A methionine with two leucines nearby on the same helical face marks the site on this target, an NYN domain-containing protein from the Microgenomates group.

Target sequence: MKRKIGCFAFVDASNIIYGAKAEGWYIDQKKLIRYLKYKFSVKKAFFYYGKDSKNIHKENFLKKLKQFGYILRVKEIKRFGTRTKANCDVDLTMDMLLMIKEYHKAIVLTGDGDFAPLFKYLISKKKEIIIISSPKRTAKELKKIVGDKHIDFGSLKYLLEYKKKRETLN

Starting minibinder: MDLADMTPEQRVKLMTVRVSMHSERERAGGFGDEESDIVASYAYAQFLPYAASPEQYREEVRQAREAVRRQR

In silico complex, binder last:
Amino acid sequence: MKRKIGCFAFVDASNIIYGAKAEGWYIDQKKLIRYLKYKFSVKKAFFYYGKDSKNIHKENFLKKLKQFGYILRVKEIKRFGTRTKANCDVDLTMDMLLMIKEYHKAIVLTGDGDFAPLFKYLISKKKEIIIISSPKRTAKELKKIVGDKHIDFGSLKYLLEYKKKRETLN
Amino acid sequence: MDLADMTPEQRVKLMTVRVSMHSERERAGGFGDEESDIVASYAYAQFLPYAASPEQYREEVRQAREAVRRQR
């Protein structure tokens, strides 16, 4: 009998947040983890985030994410951001490789083509990789690697959108 | 020292050092060369803007990968 090991989600926060902003909407992170758990039976959802130490309002954001059930992987942004972004990508990559025996399926929220070697390797190890990413911001190489296992994040806007209160007294 | 002021040789040494920072976790996780090269590619990517050309960057990465493998 085949034992079901489970499904994990890996969220490349800056990629998805920037992608949604570029399309004119904000992600409701609570709706996102609920969607992942409902749609894919995700057992663990990891959230990779670069924190700017000068932005004190991010502490409440991170506290809410933890309350929603995310497992946080937070790195402090250094002043020259390319180094910090590379470190978050390394953490995501390390986690997926170190936990390779703990999942059969991974939902990866990113369109960043730099992950192509990782996904190609994991697929070669018989892992099911589903990518969720913004339309037009997903590398062609990733789409080729995952084929029909790609969900356009924009198609989920109405399900995942954060609806900010309107200020009618402006 | 600023990355923009480094020679290609200095950048290769820095690449090698930064990749080697993951060696203990990789060894504990049973990583072979393929897994380690995957991890290293993300560390190398931060150096691309400072190479004189994409060809120079690829050569620097090749040298760094070779240096890392010799350390194993």

That methionine is Met94. The binder has 72 residues, so every residue numbered 80 or above belongs to the target. All structures and binding outcomes here are computational predictions, not measurements. Each trial mutates the best design so far, called the parent, and is compared with it.

Q: What does Phe31Ser, in the loop between the binder's helices, do?

A: It is predicted to weaken binding, and the parent stays. Phe31 lies against the target's Met94, Leu97 and Leu98. The variant cannot be placed reliably, but a small polar serine probably leaves this hydrophobic patch uncovered.

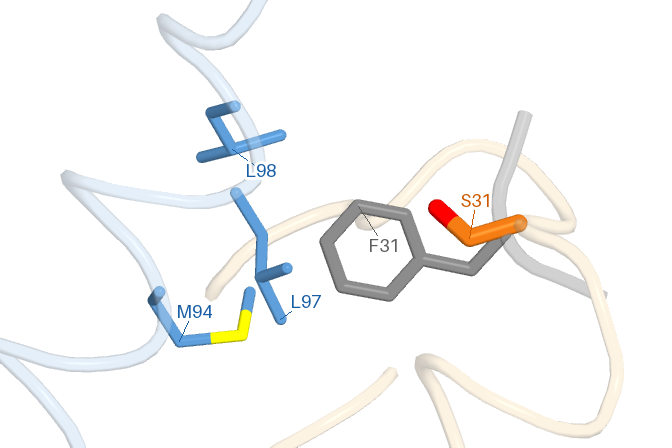
Phe31Ser overlaid on the parent's pose, with the old side chain gray, the new one orange and target Met94, Leu97 and Leu98 blue. Throughout, dashed lines are the polar contacts of just the one model drawn; the text goes by what most predictions agree on, which may be fewer bonds.

Q: How does Tyr42Val, in the binder's second helix, fare?

A: The variant is predicted to bind far more tightly and becomes the parent. Tyrosine contacts Asp89, Thr93, Asp114 and Phe115 and hydrogen-bonds to the Asp114 backbone. Valine rests on Asp89, Val90 and Thr93, while binder Ala45 now reaches Asp114. The smaller side chain may let the helix sit closer, outweighing the lost hydrogen bond.

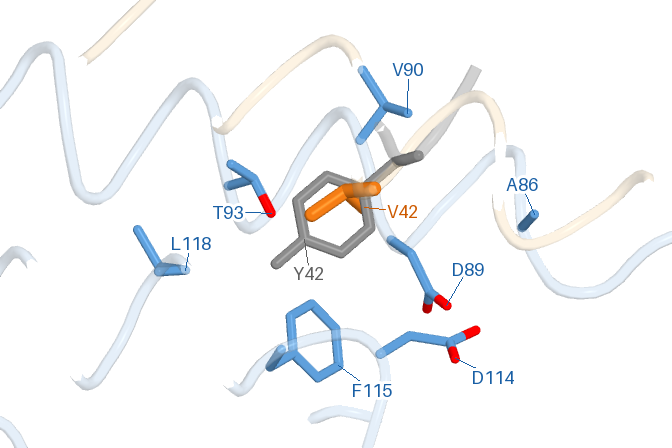
Tyr42Val with target Asp89, Val90, Thr93, Asp114 and Phe115.

Q: Does Asp2Lys, a charge reversal near the binder's N-terminus, matter?

A: Predicted affinity hardly moves, so Asp2 stays. Aspartate only grazes Phe80 and Thr82, and lysine grazes Thr82, suggesting that neither charge contributes much.

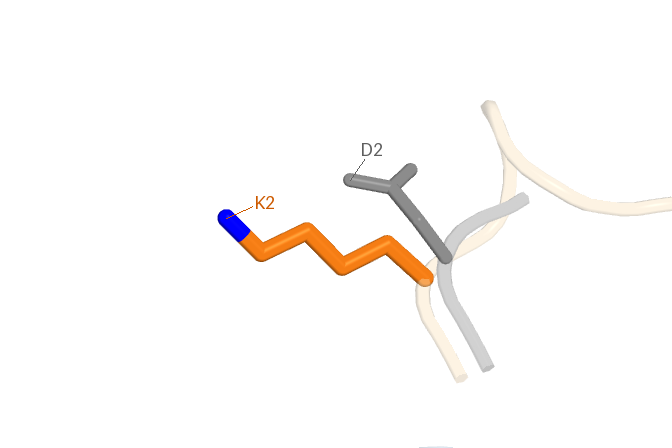
Asp2Lys, with the parent overlaid on the new pose and no target residue close enough to draw.

Q: What comes of Leu14Phe/Ile38Ala, one mutation in each helix?

A: The pair is expected to reduce affinity sharply and is dropped. Phe14 reaches Phe80, where leucine had no steady contact. Ala38 keeps isoleucine's contact with Leu118 but loses Tyr121, and binder Val42 leaves Thr93. New interactions, including a salt bridge from binder Arg25 to Asp91, do not compensate. Lost bulk at position 38 is a plausible cause, although neither mutation is tested alone.

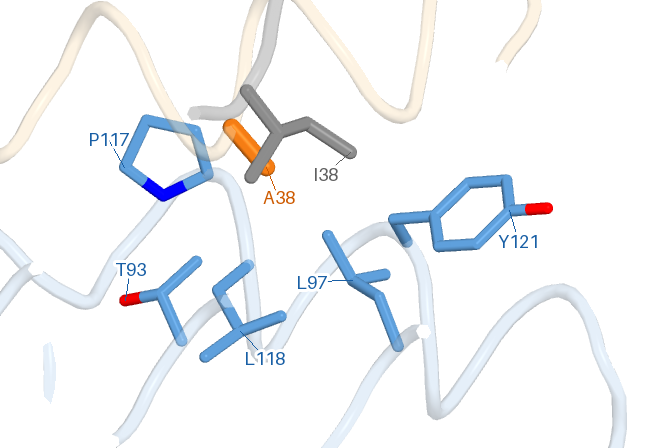
Ile38Ala with target Leu97, Pro117, Leu118 and Tyr121.

Q: What is the effect of Glu26Ala in the first helix?

A: Much weaker binding is predicted, and the parent is kept. Glutamate lies against Met94, which alanine scarcely reaches, and a new salt bridge between binder Arg25 and Asp91 does not offset this. Glutamate's methylene groups probably supply useful packing despite its charged tip.

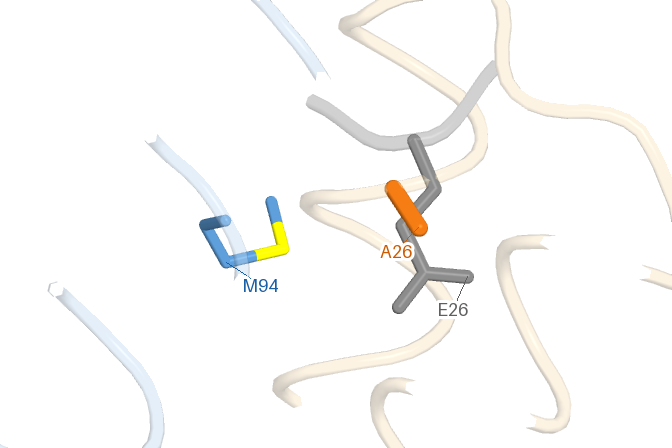
Glu26Ala beside target Met94.

Q: How does the second helix respond to Ile38Trp?

A: This mutation is predicted to weaken binding greatly, so Ile38 remains. Isoleucine fits against Leu118 and Tyr121, whereas the variant has no dependable pose. The indole ring may simply be too large for the space.

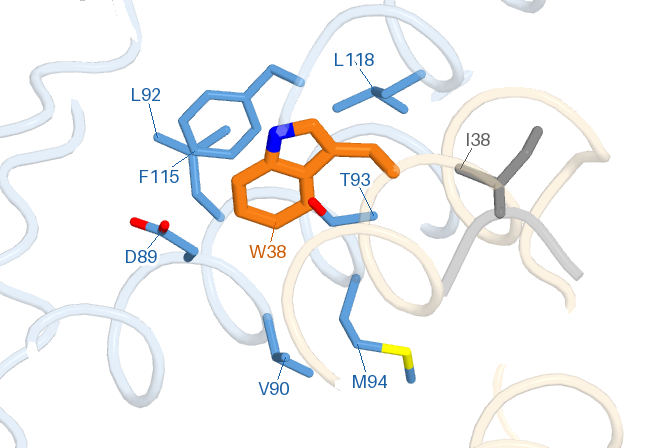
Ile38Trp overlaid on the parent's pose, with target Thr93, Met94, Phe115 and Leu118.

Q: What about Glu35Trp, a turn earlier on that helix?

A: A large loss of affinity is expected, and the parent stands. Glu35 lies along Leu97 and Tyr121 and hydrogen-bonds to the tyrosine. The variant's placement is uncertain, but tryptophan presumably crowds the spot while removing the carboxylate that accepts that bond.

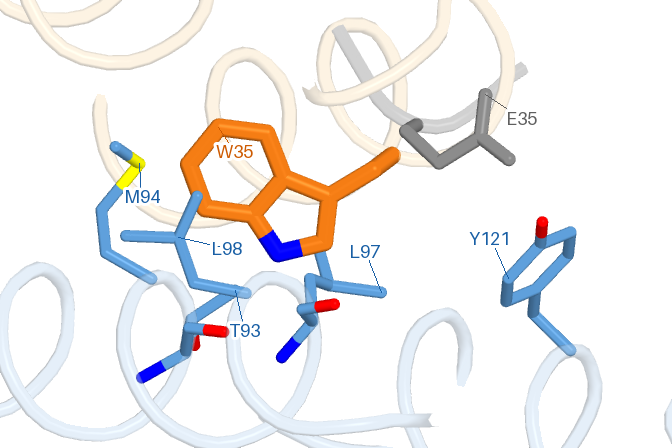
Glu35Trp overlaid on the parent's pose, with target Met94, Leu97 and Tyr121.

Q: How does Ala43Ile/Leu48Arg, both in the second helix, compare with the parent?

A: Together they are predicted to strengthen binding, and both are carried forward. Leu48 has no steady partner, but arginine forms a salt bridge with Asp114. Ile43, like alanine, only brushes Val90. Elsewhere, binder Ile38 gains Leu97 and Gln46 hydrogen-bonds to the Ala86 backbone. The charge pairing is a plausible contributor, but this trial cannot divide the credit.

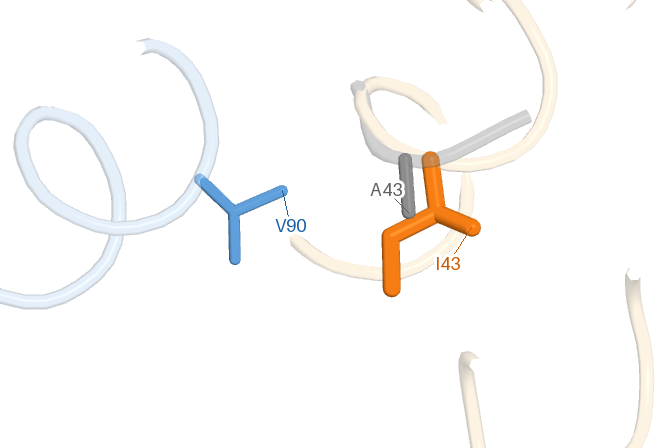
Ala43Ile beside target Val90.

Q: What does Glu26Leu do in the first helix?

A: It is expected to enhance affinity and joins the parent. Glutamate contacts only Met94, while leucine also covers Leu97 and Leu98. Binder Phe31 trades Met94 for Ile100, His22 gains Met94, Asp2 settles against Phe80, and Ile38 loses Leu97. Leucine seems to provide the reach that alanine lacks without bringing a charge to a hydrophobic surface.

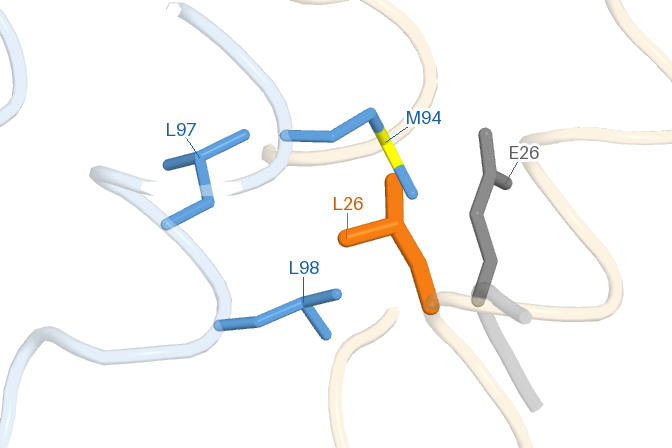
Glu26Leu with target Met94, Leu97 and Leu98.

Q: What follows from Asp2Leu in the N-terminal loop?

A: Binding is predicted to stay about the same, and the mutation is not kept. Leucine exchanges aspartate's contact with Phe80 for one with Thr82, apparently an even trade.

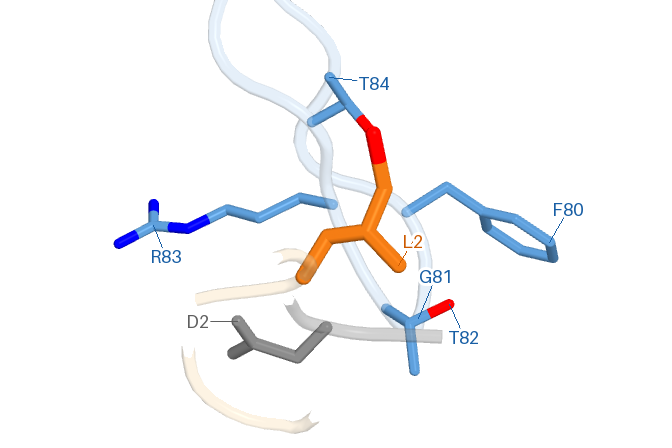
Asp2Leu with target Phe80, Thr82 and Arg83.

Q: How does Leu26Lys fare in the first helix?

A: The variant is predicted to bind far more weakly, so leucine stays. Lysine gives up Leu97 and Leu98 and only skims Met94. Among other shifts, binder Val42 loses Val90 and Glu34 gains a salt bridge with Lys125. Length alone seems insufficient here, as a charged amine is a poor match for the nonpolar patch.

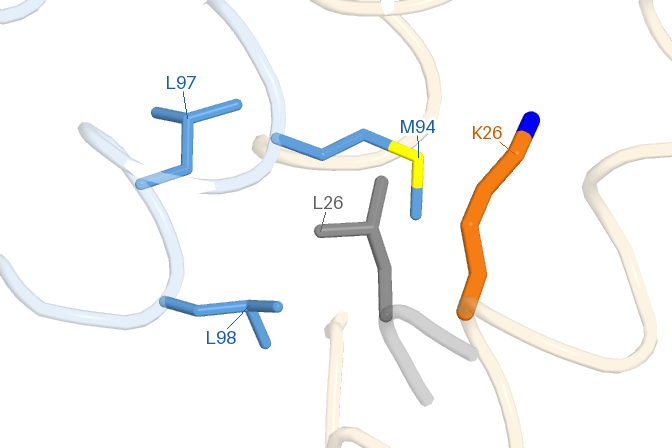
Leu26Lys with target Met94, Leu97 and Leu98.

Q: What happens with Val42Lys in the second helix?

A: Reduced affinity is expected, and valine is retained. Lysine forms a salt bridge with Asp89 and reaches Asp114 and Phe115, but it leaves Val90 and Thr93, and binder Ala45 loses Asp114. Like tyrosine, it may be too long for close seating, even with a complementary charge.

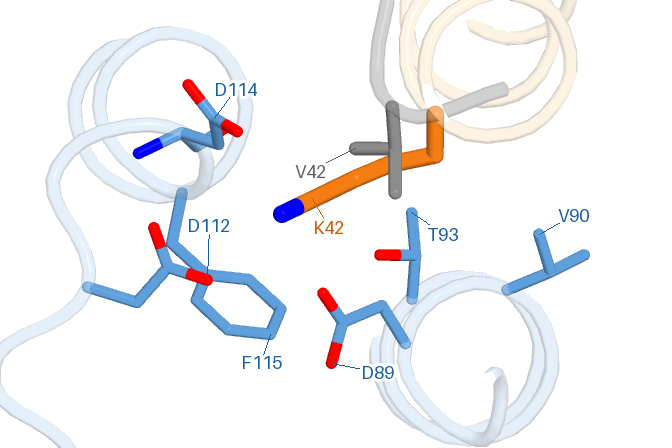
Val42Lys with target Asp89, Val90, Thr93, Asp114 and Phe115.

Q: What does Met1Phe do at the binder's N-terminus?

A: It leaves predicted binding essentially unchanged and is set aside. Methionine only brushes Phe80, and phenylalanine finds no lasting contact, so there seems little to gain or lose.

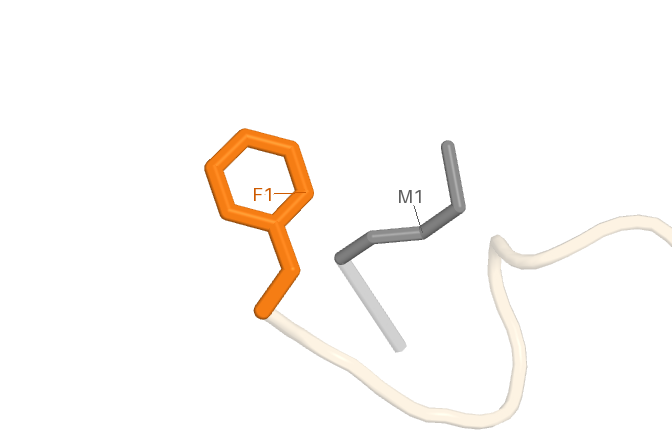
Met1Phe, with no target residue near enough to show.

Q: What is the result of Ile38Glu/Val42Tyr, on neighbouring turns of the second helix?

A: The combination is predicted to weaken binding severely and is not adopted. The binder shifts, and neither new residue holds a steady contact, so position 38 loses Leu118 and Tyr121 and position 42 loses Asp89, Val90 and Thr93. Binder Phe31, Glu34 and Glu35 also lose packing. Charge at 38 and bulk at 42 may both contribute.

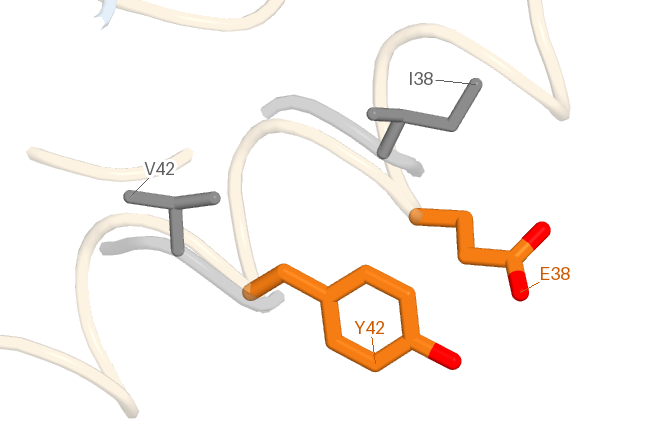
Ile38Glu/Val42Tyr, with the parent overlaid on the new pose and no target residue close enough to draw.

Q: How does Tyr50Leu, farther along the second helix, compare?

A: Expected affinity is about level, and Tyr50 stays. Leucine loses tyrosine's contact with Phe80, and binder Asp2 loses Phe80 too, suggesting that this target residue contributes little.

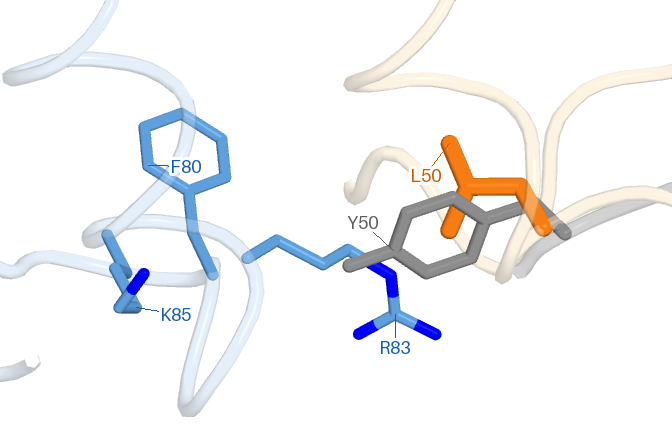
Tyr50Leu with target Phe80, Arg83 and Lys85.

Q: What does Ile43Val change in the second helix?

A: No appreciable change in binding is predicted, so the parent is kept. Both side chains rest on Val90, and isoleucine's extra carbon appears dispensable.

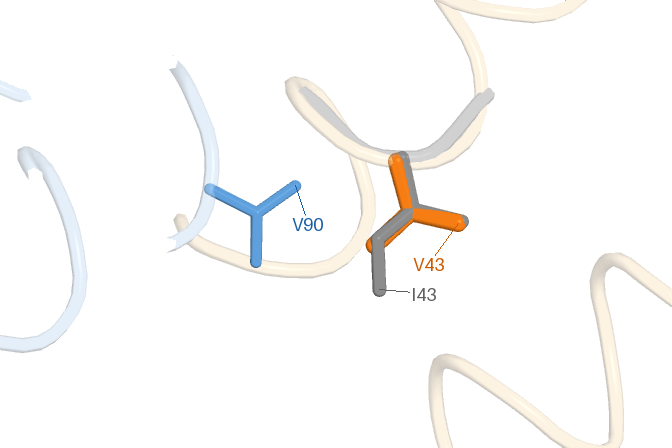
Ile43Val beside target Val90.

The best design overall carries Glu26Leu/Tyr42Val/Ala43Ile/Leu48Arg and is predicted to bind far more tightly than the start.

Its sequence: MDLADMTPEQRVKLMTVRVSMHSERLRAGGFGDEESDIVASVIYAQFRPYAASPEQYREEVRQAREAVRRQR

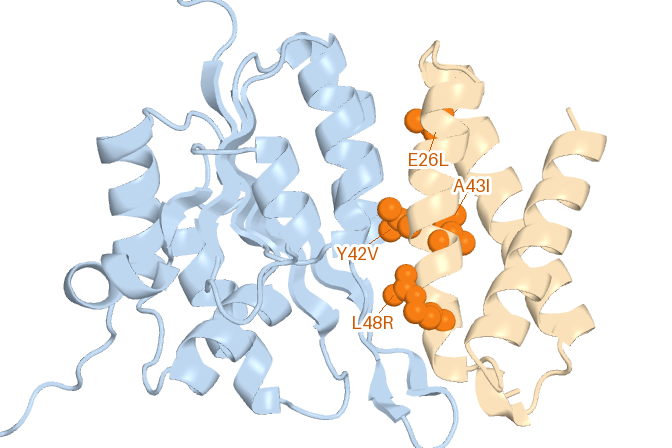
The final complex, with the target pale blue, the binder pale orange and side chains that differ from the start as orange spheres.

The predictions favor hydrophobic cover over the target's Met94, Leu97 and Leu98, supplied by leucine at binder position 26 and phenylalanine at 31. Along the second helix, they favor glutamate at 35 to hydrogen-bond with Tyr121, a medium aliphatic residue such as isoleucine at 38 against Leu118 and Tyr121, and a compact valine at 42 against Val90 and Thr93. Arginine at 48, paired with Asp114, is favored in combination with isoleucine or valine at 43.

Positions 1, 2 and 50 appear indifferent to the changes tried. The predictions disfavor small or charged residues at 26, serine at 31, tryptophan at 35 or 38, and long side chains at 42, even those that offer a hydrogen bond or salt bridge.